# Mutating a minibinder against a Neisseria NUDIX hydrolase

The target was a NUDIX family hydrolase from an unclassified Neisseria.

Target sequence: MTPADLPAFLSTLHRRAPCAALNARNFSMARHCAPFKEAAVLVGIIPDAAGARLLLTRRTDSLRHHGGQIAFPGGRQDPQDGGSHTATALREAAEEIHTPPESWQTFPPLAPFYTPAGYAVRPVPALHTGGTWRASPDEVAEIFLLPLATALNPANYRFRPLPQDPAVSVPALPYLHYDIWGLTAAVLYHIAQAAEAV

Starting binder sequence: SAREAVERAAREAAEAARRENTFELIYAHADGNDEDGSYSQTLLFLLSDGSVLFIYAYLDPDDDDDEVEVQVAREDFR

In silico complex, binder last:
Amino acid sequence: MTPADLPAFLSTLHRRAPCAALNARNFSMARHCAPFKEAAVLVGIIPDAAGARLLLTRRTDSLRHHGGQIAFPGGRQDPQDGGSHTATALREAAEEIHTPPESWQTFPPLAPFYTPAGYAVRPVPALHTGGTWRASPDEVAEIFLLPLATALNPANYRFRPLPQDPAVSVPALPYLHYDIWGLTAAVLYHIAQAAEAV
Amino acid sequence: SAREAVERAAREAAEAARRENTFELIYAHADGNDEDGSYSQTLLFLLSDGSVLFIYAYLDPDDDDDEVEVQVAREDFR
């Protein structure tokens, strides 16, 4: 996948059905955790000459969390978003990493991924077009850039039992000192599978 | 309309895929912009045999193909 291929790839990514493993994960969540609240995340890709990077965050620790979770910028849909998951993703990114919406070329939202917390989360693919970013310390402890080539290589993924349904096996992506799992790893793995399909 | 076509295709796909099961709608979401003619609908059903049925139907006016596209997946759980 070259930077020149990204706009075409992202413009049709929403048409790619999840693989069987990801369907199994999502159906397990749906069966046990409905009804769902709407949410979106921004799958932000930073093009550069050395290769593209995915923008990820480590969430600020809180007394109610069990550690710095790795996530895309994003959050729960708000009435001001008018039902648009793209609007949700851009608004949350502006709040969390201080990117104005015009910093991103967005692409159609993907089909939802479900969480045990009762969210139907739509990933919104985006290309960074310029400007800077910085962490909002109330929400984000760290911003880091994951090489797209690392995320697109299925050999980098490890499959682990889903805790609430151990017969279902789900992807995780170890990277340096980070352990990317849950929703974030599921979305990354979907993109990797879509990129291998022709 | 794009909305009507997508909703009809999704309903038809759900009826065909449920076979002999009764089904309960457990998630529904629609997304679209009437001004550009795009529309999508996502449905999840819990079937009477315990399986989950996923339907995603969409129409994208920028596509060379102006037909409604429908994705169907069904997973059986014990």
């Amino acid at each position: 996948m070259t930077p020149a291929d990204l706009p075409a790839f992202l413009s049709t990514l929403h048409r790619r059905a999840p693989c069987a493993a990801l369907n199994a994960r999502n159906f397990s969540m749906a069966r046990h955790c409905a009804p769902f609240k709407e949410a979106a995340v921004l799958v932000g890709i930073i093009p550069d000459a050395a290769g593209a990077r995915l923008l990820l965050t480590r969430r600020t620790d809180s007394l109610r969390h069990h550690g710095g979770q790795i996530a895309f910028p994003g959050g729960r849909q708000d009435p001001q978003d008018g039902g648009s998951h793209t609007a949700t993703a851009l608004r949350e990114a502006a709040e969390e990493i201080h990117t104005p919406p015009e910093s991103w070329q967005t692409f159609p939202p993907l089909a939802p991924f479900y969480t045990p917390a009762g969210y139907a989360v739509r990933p919104v693919p985006a290309l960074h077009t310029g400007g800077t970013w910085r962490a909002s310390p109330d929400e984000v402890a760290e911003i880091f850039l994951l090489p797209l080539a690392t995320a697109l290589n299925p050999a980098n993924y490890r499959f682990r039992p889903l805790p609430q349904d151990p017969a279902v096996s789900v992807p995780a992506l170890p990277y340096l000192h980070y352990d990317i799992w849950g929703l974030t790893a599921a979305v990354l793995y979907h993109i990797a599978q879509a990129a291998e399909a022709v | 309309s794009a909305r009507e076509a997508v909703e009809r295709a999704a309903r038809e796909a759900a009826e065909a895929a449920r076979r002999e099961n009764t089904f309960e709608l457990i998630y529904a979401h629609a997304d679209g912009n009437d001004e550009d003619g795009s529309y999508s609908q996502t449905l999840l059903f819990l079937l009477s045999d315990g399986s989950v049925l996923f339907i995603y139907a969409y129409l994208d006016p920028d596509d060379d193909d102006d037909e409604v596209e429908v994705q169907v997946a069904r997973e059986d759980f014990r």

None of these binders was made or tested; all structures and binding effects are predictions.

## R74F

After R74F, the binder was predicted to bind more loosely than the starting design. Neither version could be placed reliably on the target, so contacts could not explain the effect of this strand 4 mutation. R74 stayed.

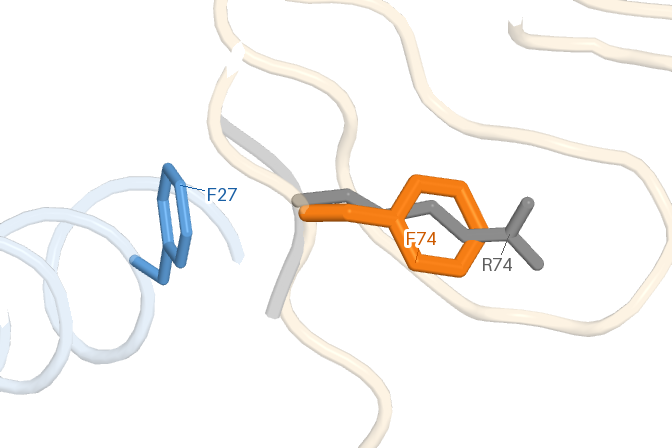
R74F beside target F27, with the old side chain gray, the new one orange and the target blue. Each close-up shows one of several predicted models, with close polar atoms joined by dashes; the description keeps to bonds found in a majority of the models.

## S40T

S40T was a predicted improvement. The binder now took a defined position, although T40, on strand 2, made no consistent target contact. Threonine's branched side chain favors strands, so it may have steadied the sheet. This mutant became the best design so far.

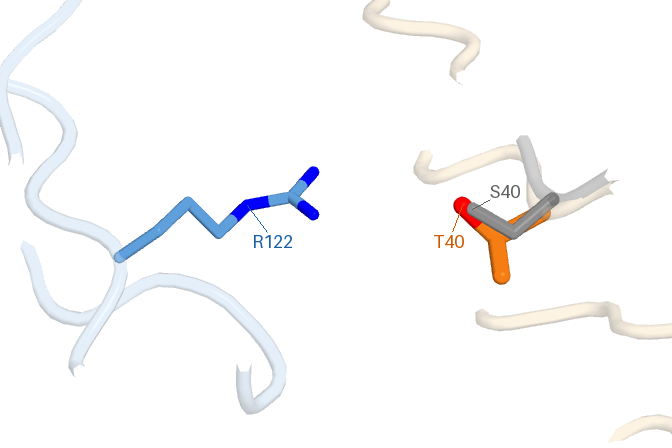
S40T with target R122.

## A73Y

A73Y rendered the binder far less potent in modelled binding. On strand 4, A73 had grazed target N23 and F27; with tyrosine, no reliable binding mode emerged. The ring probably needed more room than the site offered, and alanine was kept.

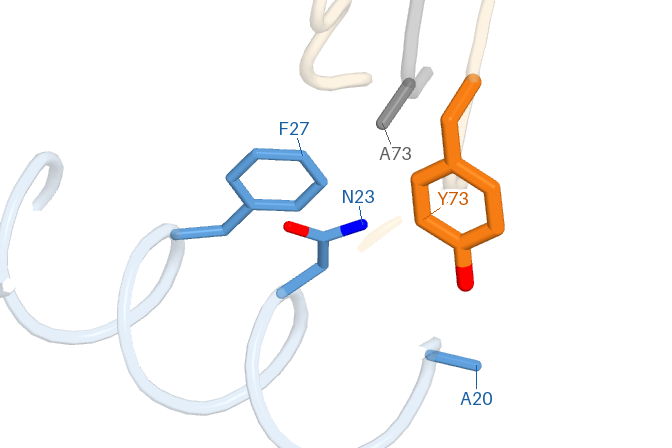
A73Y with target A20, N23 and F27.

## A73W

After A73W, binding was expected to be much looser. Tryptophan also replaced alanine's light contacts with an uncertain placement, and was dropped. The same result from two large rings suggested limited space beside target N23 and F27.

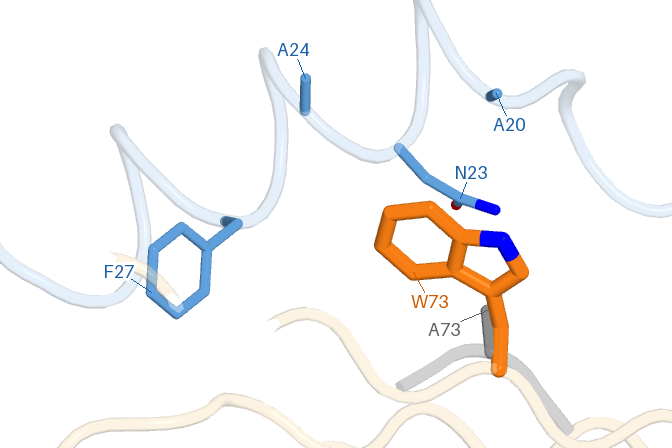
A73W with target A20, N23, A24 and F27.

## T42Y/F54Y/Y58E/D63E

T42Y/F54Y/Y58E/D63E was a large predicted setback. Binder T42 had rested on target P112 and binder Y58 on target R15. More lightly, F54 had brushed target F27, A111 and Y114, and D63 had brushed target R15. The mutant had no dependable placement and was discarded, with no single mutation identifiable as the cause.

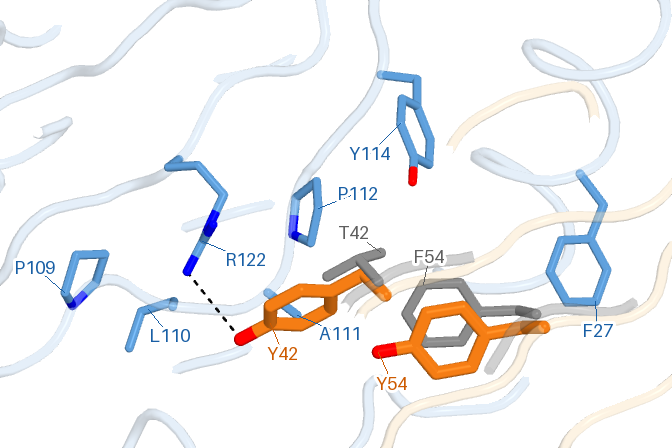
T42Y and F54Y with target F27, P109, L110, A111, P112, Y114 and R122.

## L44G

L44G made the binder far less potent at binding, by prediction. On strand 2, L44 had nestled against target A30 and Y114, whereas the mutant could not be positioned with confidence. Glycine removes that hydrophobic side chain and frees the backbone, and either effect may have mattered. Leucine stayed.

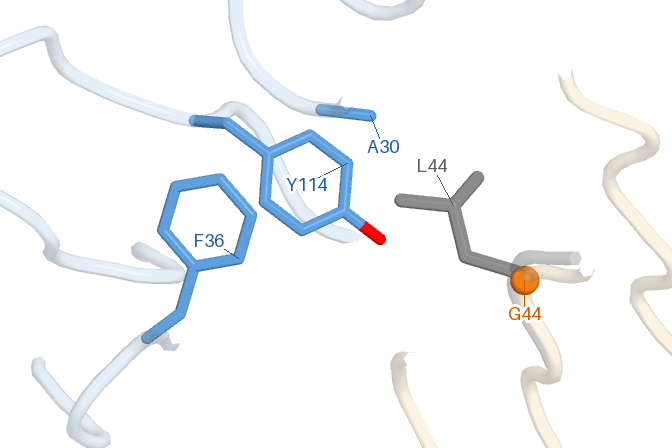
L44G laid onto the earlier design's pose, with target A30, F36 and Y114.

## I26L/H29D/V52M/E75I

After I26L/H29D/V52M/E75I, computed binding was looser. Binder position 29 exchanged packing against target E38 and H85 for a salt bridge to target R122, near the like charge of E38. Binder D31 and T40 gained hydrogen bonds to target H85 and R122, respectively.

However, L26 only skimmed target A30, where I26 had packed. M52 kept target F27 but lost A30, and binder Y27 stopped packing against target E38. I75 lay against target N23 and F27 but lacked glutamate's salt bridge to target R31. These losses perhaps outweighed the gains, and the S40T design remained the best so far.

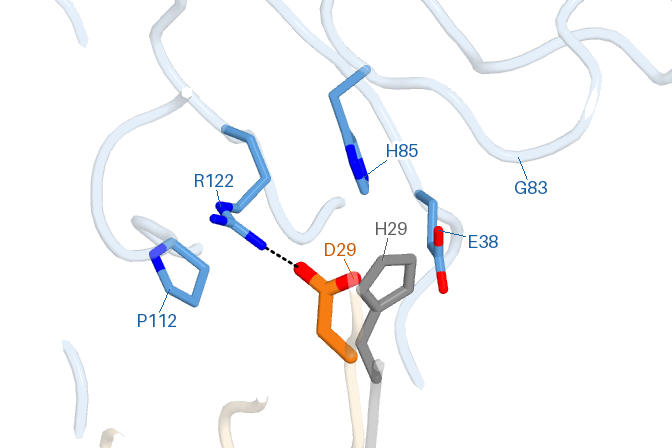
H29D in the combined mutant, with target E38, G83, H85, P112 and R122.

## E75N

E75N was likely a major setback for modelled binding. Loop residue E75 had leaned on target F27 and paired with target R31; the mutant had no trustworthy placement. Asparagine is shorter and neutral, so it probably supplied neither the reach nor the attraction. E75 was retained.

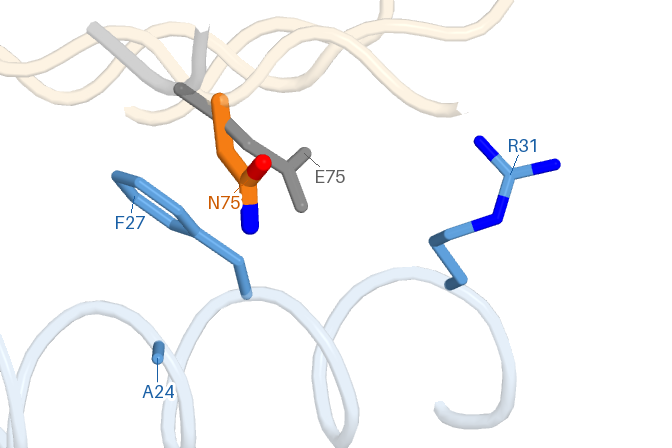
E75N with target A24, F27 and R31.

## H29D

H29D rendered the binder more potent in predicted binding. On strand 1, histidine had lain against target E38 and H85. Aspartate instead formed a salt bridge with target R122. Binder D31 gained hydrogen bonds to target H85, including its backbone, and binder T40 gained one to R122.

This network apparently outweighed both the nearby negative charge of target E38 and the loss of binder Y27's hydrogen bond to it. H29D was carried forward. Its effect alone suggested that its companions had caused the earlier combination's setback.

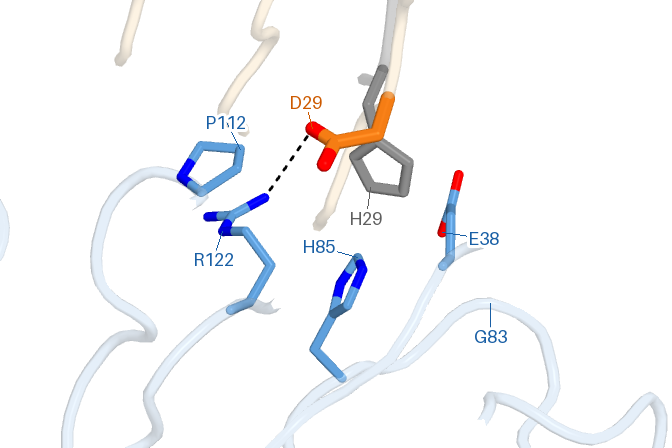
H29D alone, with target E38, G83, H85, P112 and R122.

## D29E

After D29E, the binder was expected to bind much more loosely. Glutamate lost the salt bridge to target R122 and pressed against target H85 and the like-charged E38. Binder D31 lost its bond to the H85 backbone, and binder L44 and V52 stopped packing against target A30. Binder Y27 regained its bond to E38 and binder F54 gained packing against target F27, apparently without compensating. Since the charge was unchanged, length seemed decisive. D29 stayed.

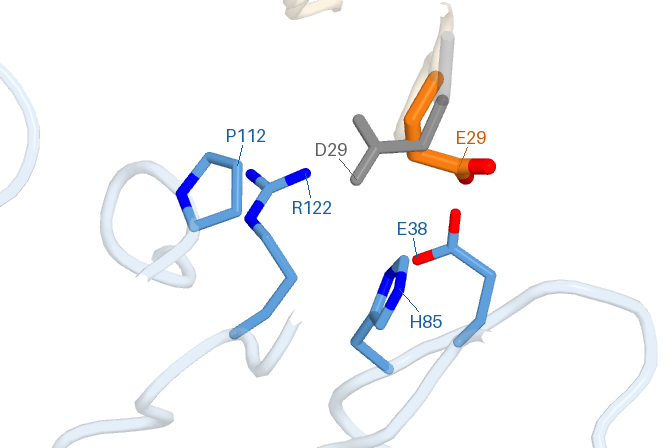
D29E with target E38, H85, P112 and R122.

## R74T

R74T was a predicted setback. Both side chains only grazed target F27. Elsewhere, binder L44 and A73 lost packing against target A30 and F27, respectively, while binder Y27, F54 and Q71 gained contacts with target E38, F27 and A17. These mixed shifts gave no clear explanation, and R74 was kept.

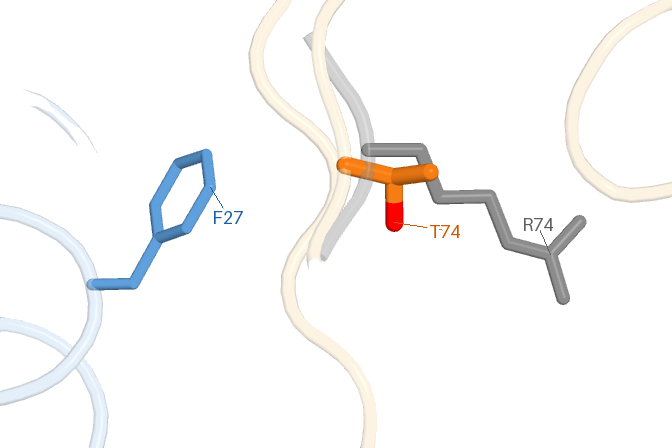
R74T with target F27.

## S38V

S38V increased the binder's computed binding potency. The loop serine had made no lasting target contact, whereas valine settled against target H14 and P108. Binder D63 also gained packing against target R15. A small hydrophobic side chain probably covered surface that serine had left unused. V38 joined T40 and D29 in the best design so far.

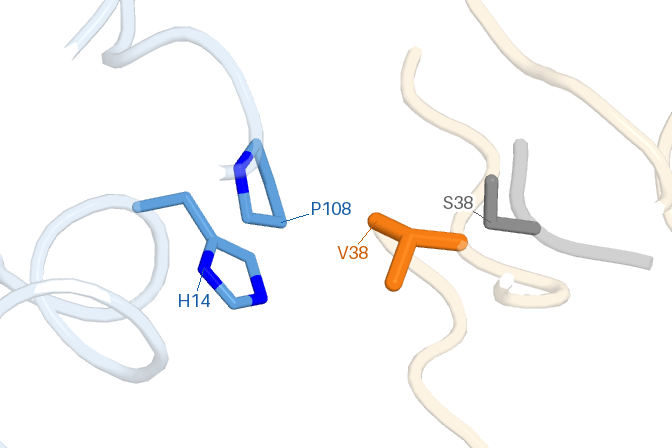
S38V with target H14 and P108.

## D65S

After D65S, the binder was predicted to bind about as before. Neither loop residue consistently engaged the target. Binder Y56 gained packing against target H14, and binder Q71 a hydrogen bond to the backbone of target A17, without evident benefit. The mutation was not adopted.

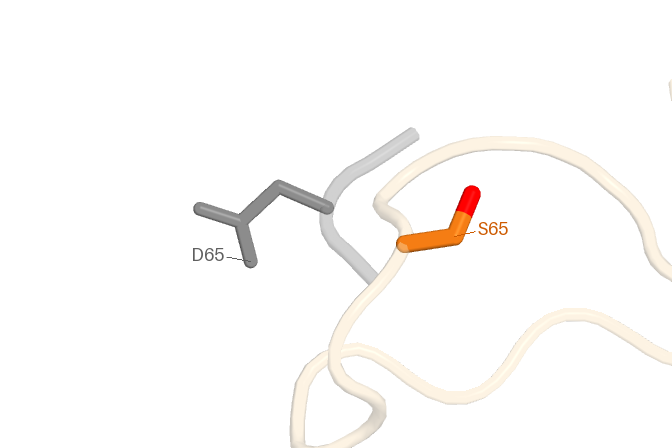
D65S with the old binder laid onto the new pose and no target residue near enough to draw.

## Y58D

Y58D was a severe predicted setback. On strand 3, Y58 had lain against target R15, and without it the binding mode became uncertain. Although aspartate can pair with arginine, this site seemed to prefer a broad aromatic surface. The earlier mutant containing Y58E was consistent with that reading. Tyrosine stayed.

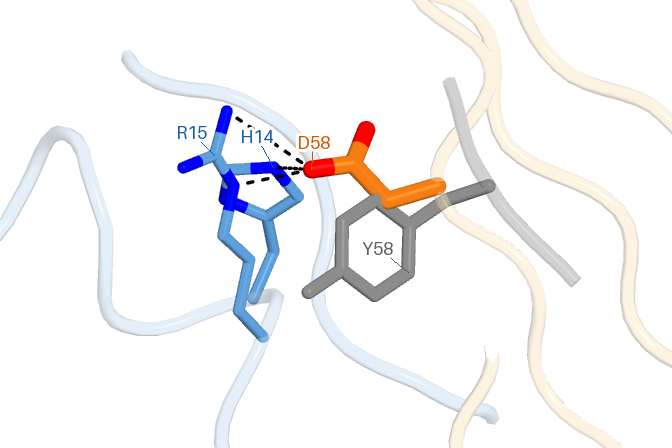
Y58D with target H14 and R15.

## L46R/V52M/F54Q/D63S

L46R/V52M/F54Q/D63S rendered the binder more potent in modelled binding. On strand 3, Q54 hydrogen-bonded to target Y114, replacing phenylalanine's packing against target N26, F27 and Y114. M52 preserved valine's contacts with target F27 and A30. On strand 2, R46 brushed target A30 and R31, where leucine had made no regular contact. In the loop, S63 gave up aspartate's packing and salt bridge with target R15.

The new hydrogen bond may have helped, but no mutation was tried alone. All four were carried forward.

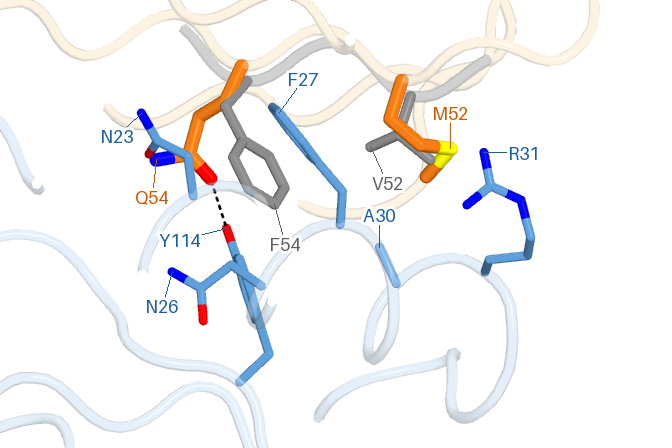
F54Q and V52M with target N23, N26, F27, A30, R31 and Y114.

## I26L

After I26L, expected binding was essentially unchanged. On strand 1, a glancing contact with target A34 gave way to one with target A30. Similar hydrophobic side chains seemed interchangeable at this lightly engaged position, and I26 was retained.

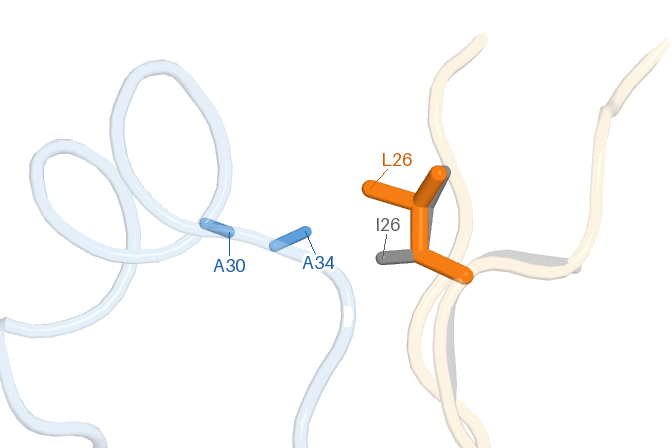
I26L with target A30 and A34.

## T22D

T22D was a computed setback and was dropped. Neither residue in this binder loop held a steady contact with the target, so the interface did not explain the result.

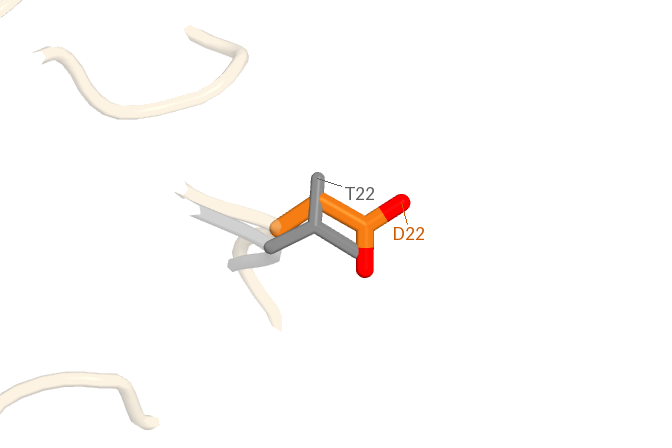
T22D, with no target residue close enough to draw.

## The final design

The best design overall carried H29D/S38V/S40T/L46R/V52M/F54Q/D63S. It was predicted to bind far better than the start, with a confidently modelled interface.

Final binder sequence: SAREAVERAAREAAEAARRENTFELIYADADGNDEDGVYTQTLLFRLSDGSMLQIYAYLDPDSDDDEVEVQVAREDFR

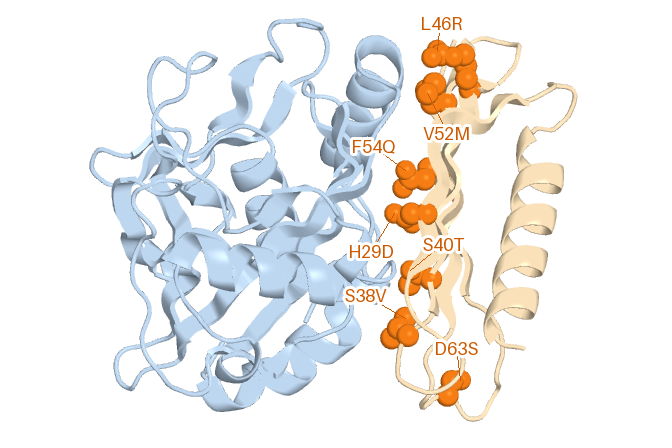
The final complex, with the target pale blue, the binder pale orange and side chains that differ from the start as orange spheres.

## What this target wants from a binder

The predictions favored a short acid at binder position 29 and threonine at 40, both engaging target R122, with binder D31 bonding to target H85. They also favored glutamate at 75, reaching target F27 and R31.

For packing, they favored valine at binder position 38 against target H14 and P108, leucine at 44 against target A30 and Y114, tyrosine at 58 against target R15, and a small alanine at 73 against target F27. Binder M52 and Q54 were supported only as part of a group. Binder Y27, T42, G50, Y56, D60 and Q71 also contacted the target, but were never varied individually.

The predictions disfavored bulky rings at binder position 73, glycine at 44, an acid at 58, a longer acid at 29 and asparagine at 75. They also favored leaving binder R74 and T22 in place, even though those residues had little or no contact with the target.